The target is a bacterial enoyl-CoA hydratase, an enzyme that adds water across a double bond in fatty acid metabolism.

Target sequence: MALPAVGASASLDKTITEQDIELFGQVSLDKNPVHFDEAYAKNTRFGGRIAHGMISAGLISAVIGTQVPGPGSIYLSQSLKFRAPVRIGDTVTATVTVTAVREDKPIVTLETVAKNQAGEVLVTGEAVILVDG

Starting minibinder: SYNWAKYGFTAIEIEIIILEADLRTDEEVLRDIEENGRGLMGNPDPAASAAATREEIRRLRRRIRELEAQQ

The predicted pose of the binder on its target:
Amino acid sequence: MALPAVGASASLDKTITEQDIELFGQVSLDKNPVHFDEAYAKNTRFGGRIAHGMISAGLISAVIGTQVPGPGSIYLSQSLKFRAPVRIGDTVTATVTVTAVREDKPIVTLETVAKNQAGEVLVTGEAVILVDG
Amino acid sequence: SYNWAKYGFTAIEIEIIILEADLRTDEEVLRDIEENGRGLMGNPDPAASAAATREEIRRLRRRIRELEAQQ
Repeated sequence: MALPAVGASASLDKTITEQDIELFGQVSLDKNPVHFDEAYAKNTRFGGRIAHGMISAGLISAVIGTQVPGPGSIYLSQSLKFRAPVRIGDTVTATVTVTAVREDKPIVTLETVAKNQAGEVLVTGEAVILVDG
Repeated sequence: SYNWAKYGFTAIEIEIIILEADLRTDEEVLRDIEENGRGLMGNPDPAASAAATREEIRRLRRRIRELEAQQ
């Protein structure tokens, strides 16, 4: 499998729904009431329900696994710094960009970011990917 | 699929690669906090966010140096 070039980039958009939060709670077991209970969430610093921040990381993973580098990608690591909450109805754009390729070994490093429809950074980080093939 | 010897890596080399990625993320975030005044979501005070990020950067740099000395 060919390694991607430095600068190669791909994106994915998703509008976050209540069903997405319900499904993520079921699969992850993360039932934190800040995600589900509006009365509870209104009394937090967020002032209302927020989506699980890890949903944005899942979208980053989807870009990596299906687009760049694509099939054959094996996660070695993913750093994440959460910068802003995701709210129900936000459209999240996950973008990955190849910043380094190790020619002696099939390791790819990508800058990874998720932004909302207003361009606000929701989460940023770096993925280290082994391209098997 | 995680047999690093198959790909010519030692465990130390892999750990350094991963820690360097963590460090670059923290350095970029620290720059943004200092330039734009945006704190981390769990710690929205920019000064507190910057202080926590600097401490993490110091820890990562120390760990990378320790691992490099073992090679």

The site is a stretch of exposed strands and adjoining loops, with hydrophobic patches around target L76 and V128 and charges including K81, R83, E111 and E126. All structures and binding effects here are computed estimates that await experimental testing. Each mutant is made from, and compared with, the running best, initially the starting minibinder. Mutations always refer to binder residues.

## Mutant 1

In the first helix, D22 grazes target S79, and N36 has no steady partner. Is binding predicted to be weaker or stronger with D22->N and N36->S?

Prediction: Neither. N22 still grazes S79 and S36 only brushes target R83, so neither mutation is kept.

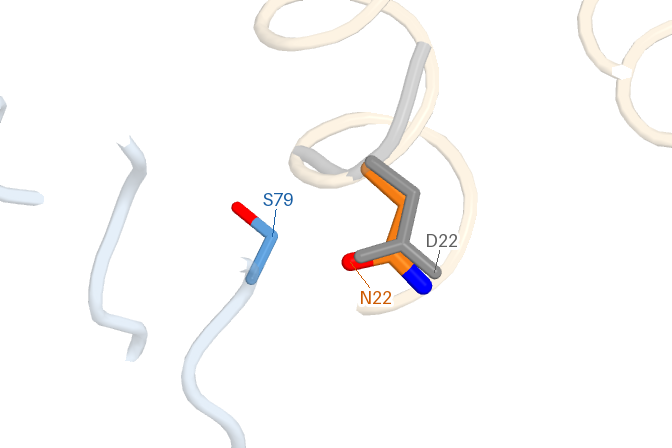
D22->N beside target S79, with the old side chain gray, the new one orange and target residues blue. In every panel, a dashed line is a polar contact in that particular model; the text goes by what most predictions agree on, which may be fewer bonds.

## Mutant 2

Also in that helix, I17 rests against target R102 and V128, and D26 forms a salt bridge with target K81. Do I17->M and D26->E make the modelled binder less effective?

Prediction: No, about equally effective. M17 makes only glancing contacts, while E26 keeps the bridge and packs against K81, perhaps compensating. Both are dropped.

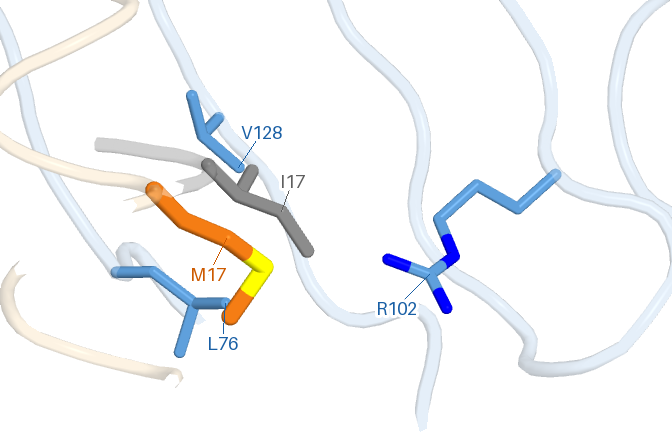
I17->M near target L76, R102 and V128.

## Mutant 3

Loop residue Y2 touches target I74 and L76, G8's backbone hydrogen-bonds to target K105, and helical T25 hydrogen-bonds to target S79 and the E126 backbone. Would Y2->K, G8->W and T25->Y help or hurt the computed interaction?

Prediction: Hurt. No reliable binding arrangement emerges. Tyrosine may be too large for threonine's niche, but any of the mutations could be responsible.

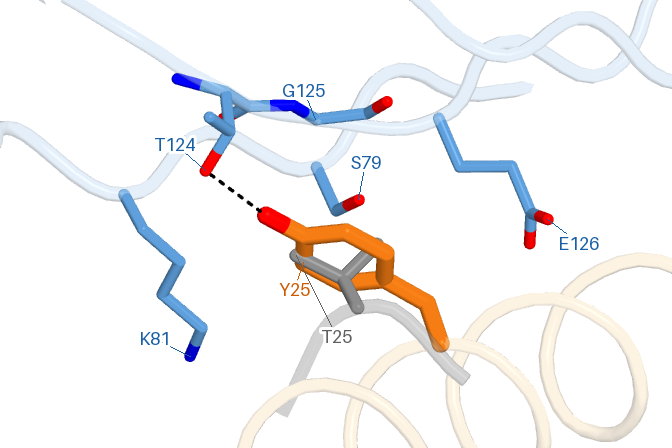
T25->Y among target S79, K81, G125 and E126.

## Mutant 4

In the loop between the helices, L40 brushes target F82 and R83, while M41 nestles against target F46 and F82 through P85. Should we expect weaker or stronger binding with L40->Y and M41->Q?

Prediction: Weaker. The binder's placement becomes uncertain, and the two effects cannot be separated here.

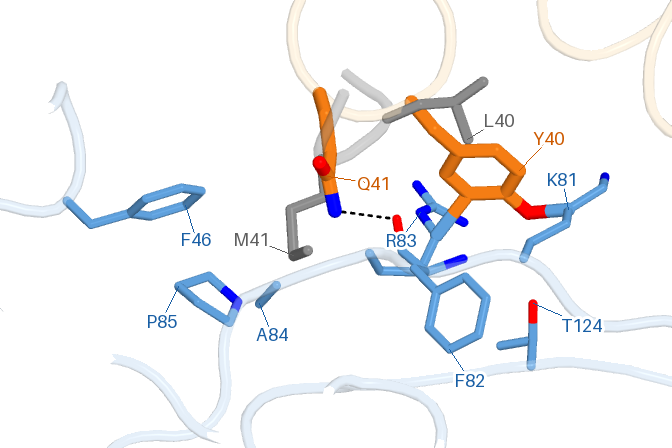
L40->Y and M41->Q near target F46, F82, R83 and P85.

## Mutant 5

Does L40->Y alone, at that light contact with target F82 and R83, reduce predicted binding?

Prediction: Yes, it does. Placement is again uncertain. The ring may be hard to accommodate in this version of the binder.

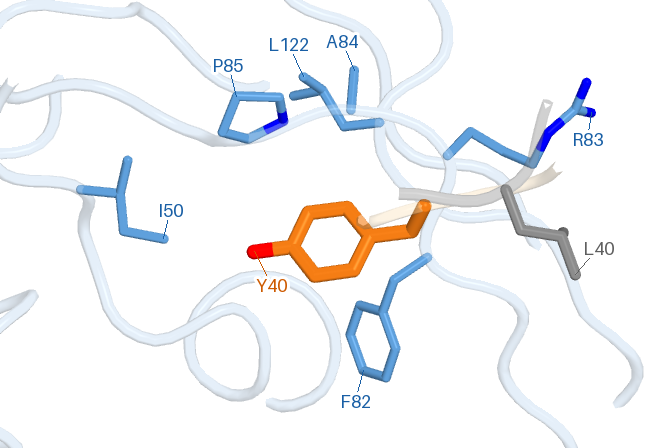
L40->Y near target F82, R83 and L122.

## Mutant 6

D32, in the first helix, forms a salt bridge with target R83. Would D32->N help or hurt in the model?

Prediction: Hurt. No dependable complex results. Asparagine has a similar shape but no charge, suggesting that the attraction to R83 matters.

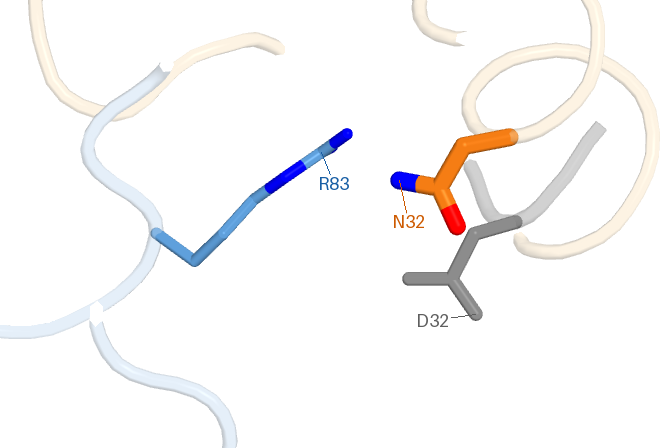
D32->N beside target R83.

## Mutant 7

Helical E28 lies near the like charge of target E111, and M41 sits against target F46 and F82 through P85. Is predicted binding weaker or stronger with E28->K and M41->Q?

Prediction: Stronger, giving a new running best. K28 forms a salt bridge with E111, while Q41 preserves methionine's packing and backbone hydrogen bond to F82. Turning repulsion into attraction is the likely reason, though neither mutation is tested alone.

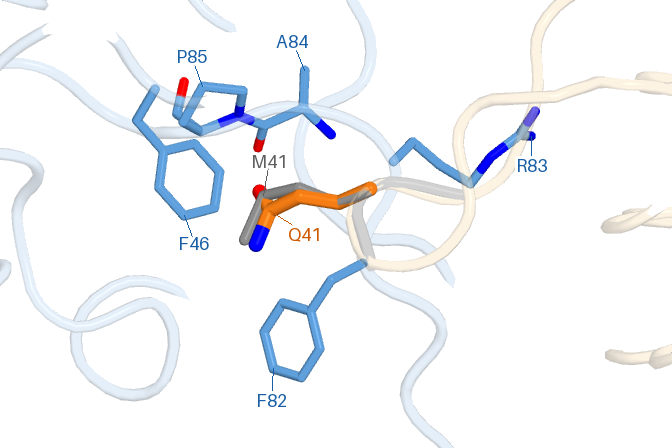
M41->Q against target F46, F82, R83, A84 and P85.

## Mutant 8

L40 still only skims target F82 and R83. Does L40->M make the modelled binder less effective?

Prediction: No, about equally effective. Flexible M40 settles against target K81 and R83 without apparent benefit, so leucine stays.

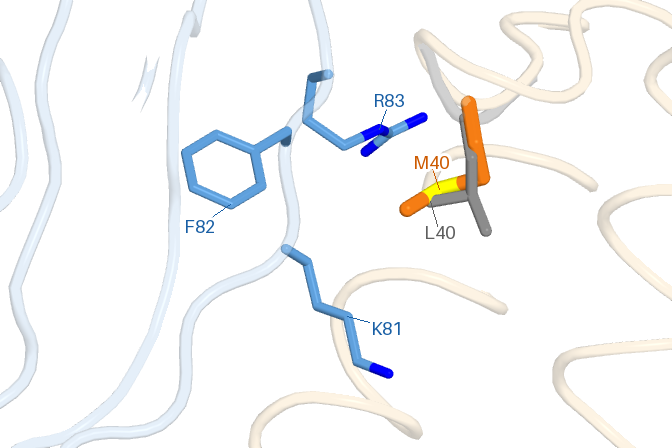
L40->M near target K81, F82 and R83.

## Mutant 9

D22 grazes target S79. Loop residue R38 pairs with target E120 and hydrogen-bonds through its backbone to target R83. Would D22->N and R38->T be expected to help or hurt?

Prediction: Hurt, greatly. The binder has no trustworthy placement. Threonine cannot replace the salt bridge, which may contribute.

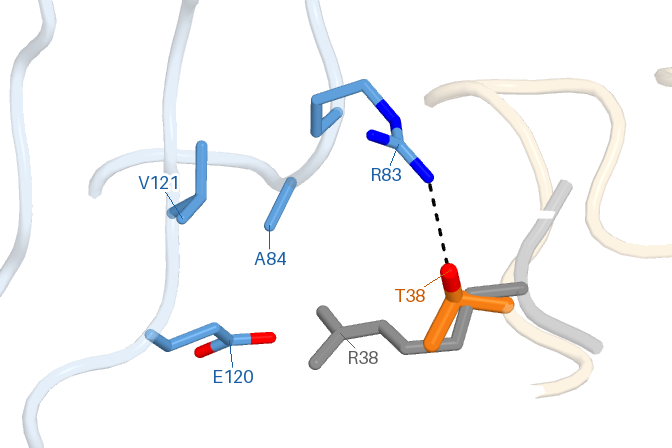
R38->T near target R83 and E120.

## Mutant 10

Is computed binding weaker or stronger with only R38->T, at the contact with target R83 and E120?

Prediction: Weaker. T38 hydrogen-bonds to R83, but the E120 bridge disappears, as does binder V29's packing on R83. Arginine's reach and charge probably matter. The contacts do not explain the larger loss with D22->N added.

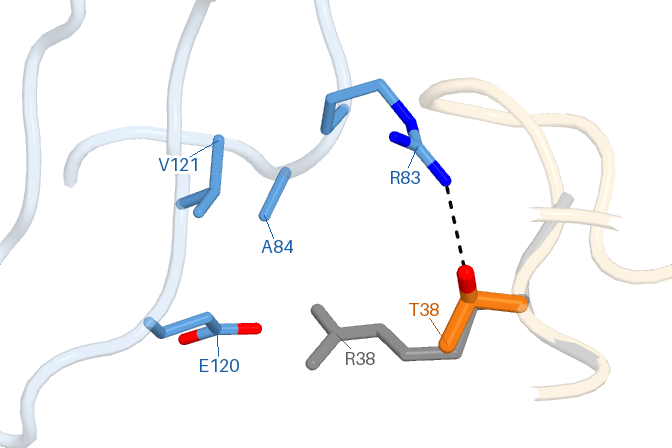
R38->T beside target R83, A84 and E120.

## Mutant 11

D26 and the second helix's E56 both pair with target K81, and R38 with target E120. Do D26->E, R38->E and E56->Y lower predicted binding?

Prediction: Yes, and the placement is unreliable. E38 may repel E120, and Y56 cannot form a salt bridge, but their shares are unknown.

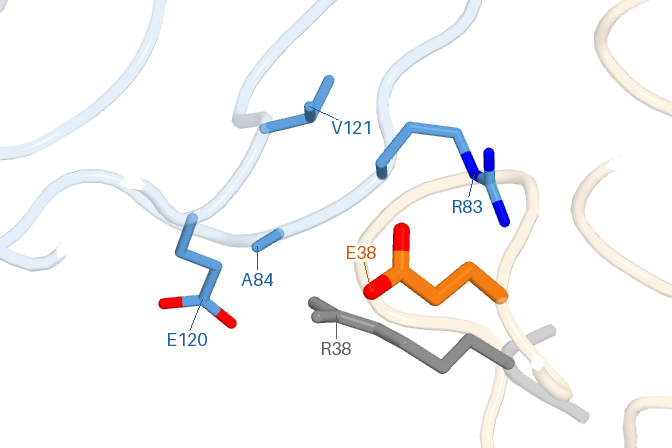
R38->E near target R83 and E120, with the mutant overlaid on the earlier design's pose.

## Mutant 12

D22 skims target S79, D26 pairs with target K81, and L40 brushes target F82 and R83. Would D22->N, D26->A and L40->Y help or hurt the modelled interaction?

Prediction: Help, so all three join the running best. N22 and A26 touch the target only lightly, but Y40 packs against K81 and R83, and binder Q41 gains a backbone hydrogen bond to R83. Since L40->Y hurt earlier, its effect seems to depend on context; perhaps smaller A26 lets K81 make room.

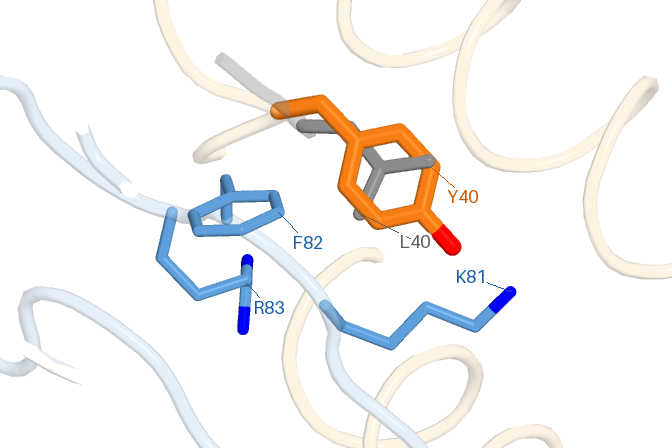
L40->Y against target K81, F82 and R83.

## Mutant 13

K28 pairs with target E111 and hydrogen-bonds to target T124, while loop residue G42 grazes target R45 and F46. Should we expect weaker or stronger binding with K28->I and G42->E?

Prediction: Much weaker. I28 loses those polar bonds, E42 merely brushes target K81, and binder R38 loses a backbone hydrogen bond to target R83. Both the missing charge and the loss of glycine's flexibility could contribute.

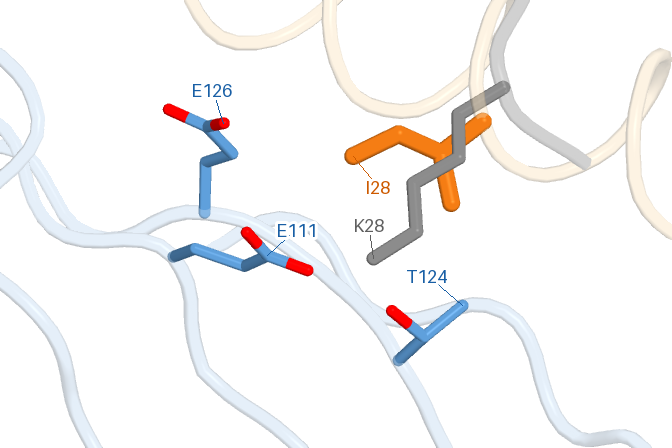
K28->I near target E111, T124 and E126.

## Mutant 14

Loop residue F9 lies against target K105 and I107, while S49, in the second helix, has no steady partner. Do F9->M and S49->D make the modelled binder less effective?

Prediction: No, more effective, and both enter the running best. M9 keeps the K105 contact, and D49 makes none consistently. Despite some losses elsewhere, binder I14 and I17 now reach I107, and I18 reaches target V128. Removing the ring may let the helix settle closer, though D49 could act indirectly.

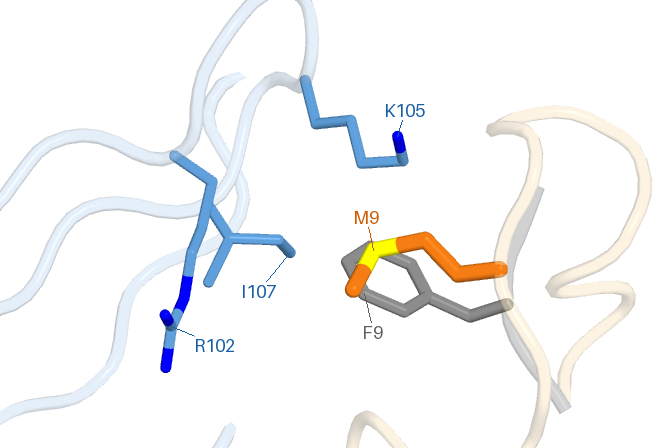
F9->M near target R102, K105 and I107.

## Mutant 15

Helical I18 rests on target S77 and V128. Would I18->M help or hurt predicted binding?

Prediction: Hurt. M18 keeps S77 but loses V128, and binder I14 and I17 slip off target I107. Branched isoleucine probably seats this hydrophobic cluster better.

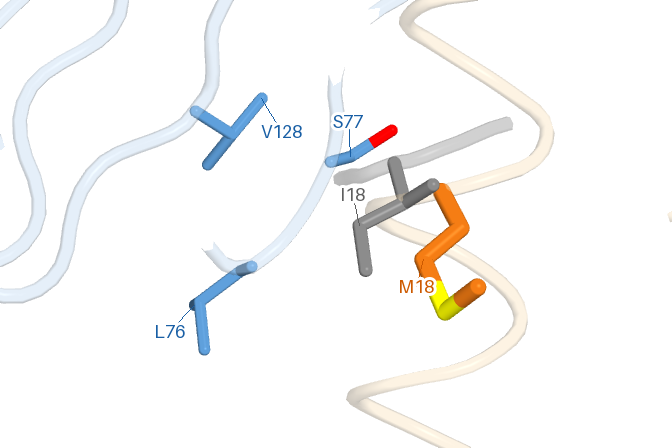
I18->M near target L76, S77 and V128.

## Mutant 16

Helical V29 touches target K81 and R83. Is computed binding weaker or stronger with V29->A?

Prediction: Stronger, making this the running best. A29 keeps only the K81 contact and binder K28 leaves target T124, but binder G39 gains a backbone hydrogen bond to R83. The smaller side chain may give R83 room to meet the loop.

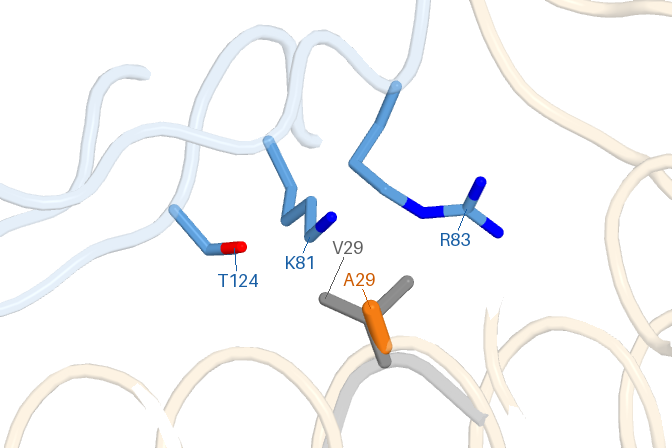
V29->A near target K81, R83 and T124.

## Mutant 17

Y2 leans on target L130. Q41 packs against target F46 and F82 and makes backbone hydrogen bonds to target R45, F82 and R83. Do Y2->F and Q41->R reduce predicted binding?

Prediction: Yes, greatly. The binder shifts: F2 just grazes target I74, R41 pairs with target E120, and binder I17 and I18 leave target V128. Arginine may pull the loop from its seat, although Y2->F could contribute.

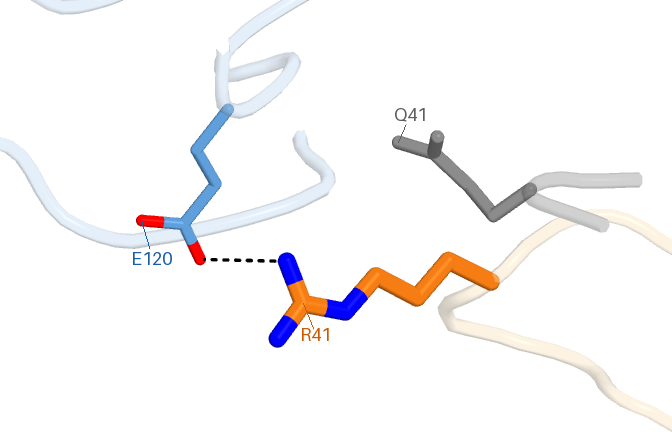
Q41->R and target E120, with the old binder overlaid on the new pose.

## What the target wants

The best design is mutant 16, predicted to bind far better than the start. It carries F9->M, D22->N, D26->A, E28->K, V29->A, L40->Y, M41->Q and S49->D.

Final sequence: SYNWAKYGMTAIEIEIIILEANLRTAEKALRDIEENGRGYQGNPDPAADAAATREEIRRLRRRIRELEAQQ

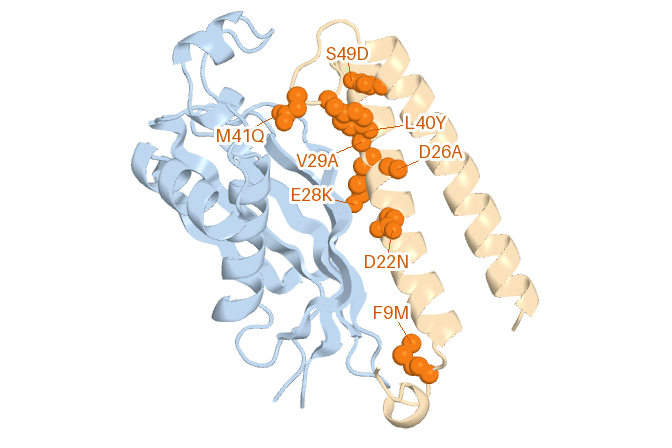
The final complex, with the target pale blue, the binder pale orange and mutated side chains as orange spheres.

The predictions favor a helix with a hydrophobic patch and matched charges. Binder I14, I17 and I18 cover target I107 and V128, while W4, Y2 and Y7 cover target L76 and L130. Small, polar T25 meets target S79, positive K28 faces target E111 and E126, and negative D32 and E56 face target R83 and K81.

They also favor a loop whose backbone, from binder R38 to G42, hydrogen-bonds around target F82 and R83, with arginine at 38, glutamine or methionine at 41, and small alanine nearby at 29. Tyrosine at 40 is favored only in combination with other mutations.

The predictions argue against neutralizing D32 or putting threonine at 38 or methionine at 18. Less certainly, since these came in combinations, they discourage bulk at 25, losing the positive charge at 28, arginine at 41 and replacing G42.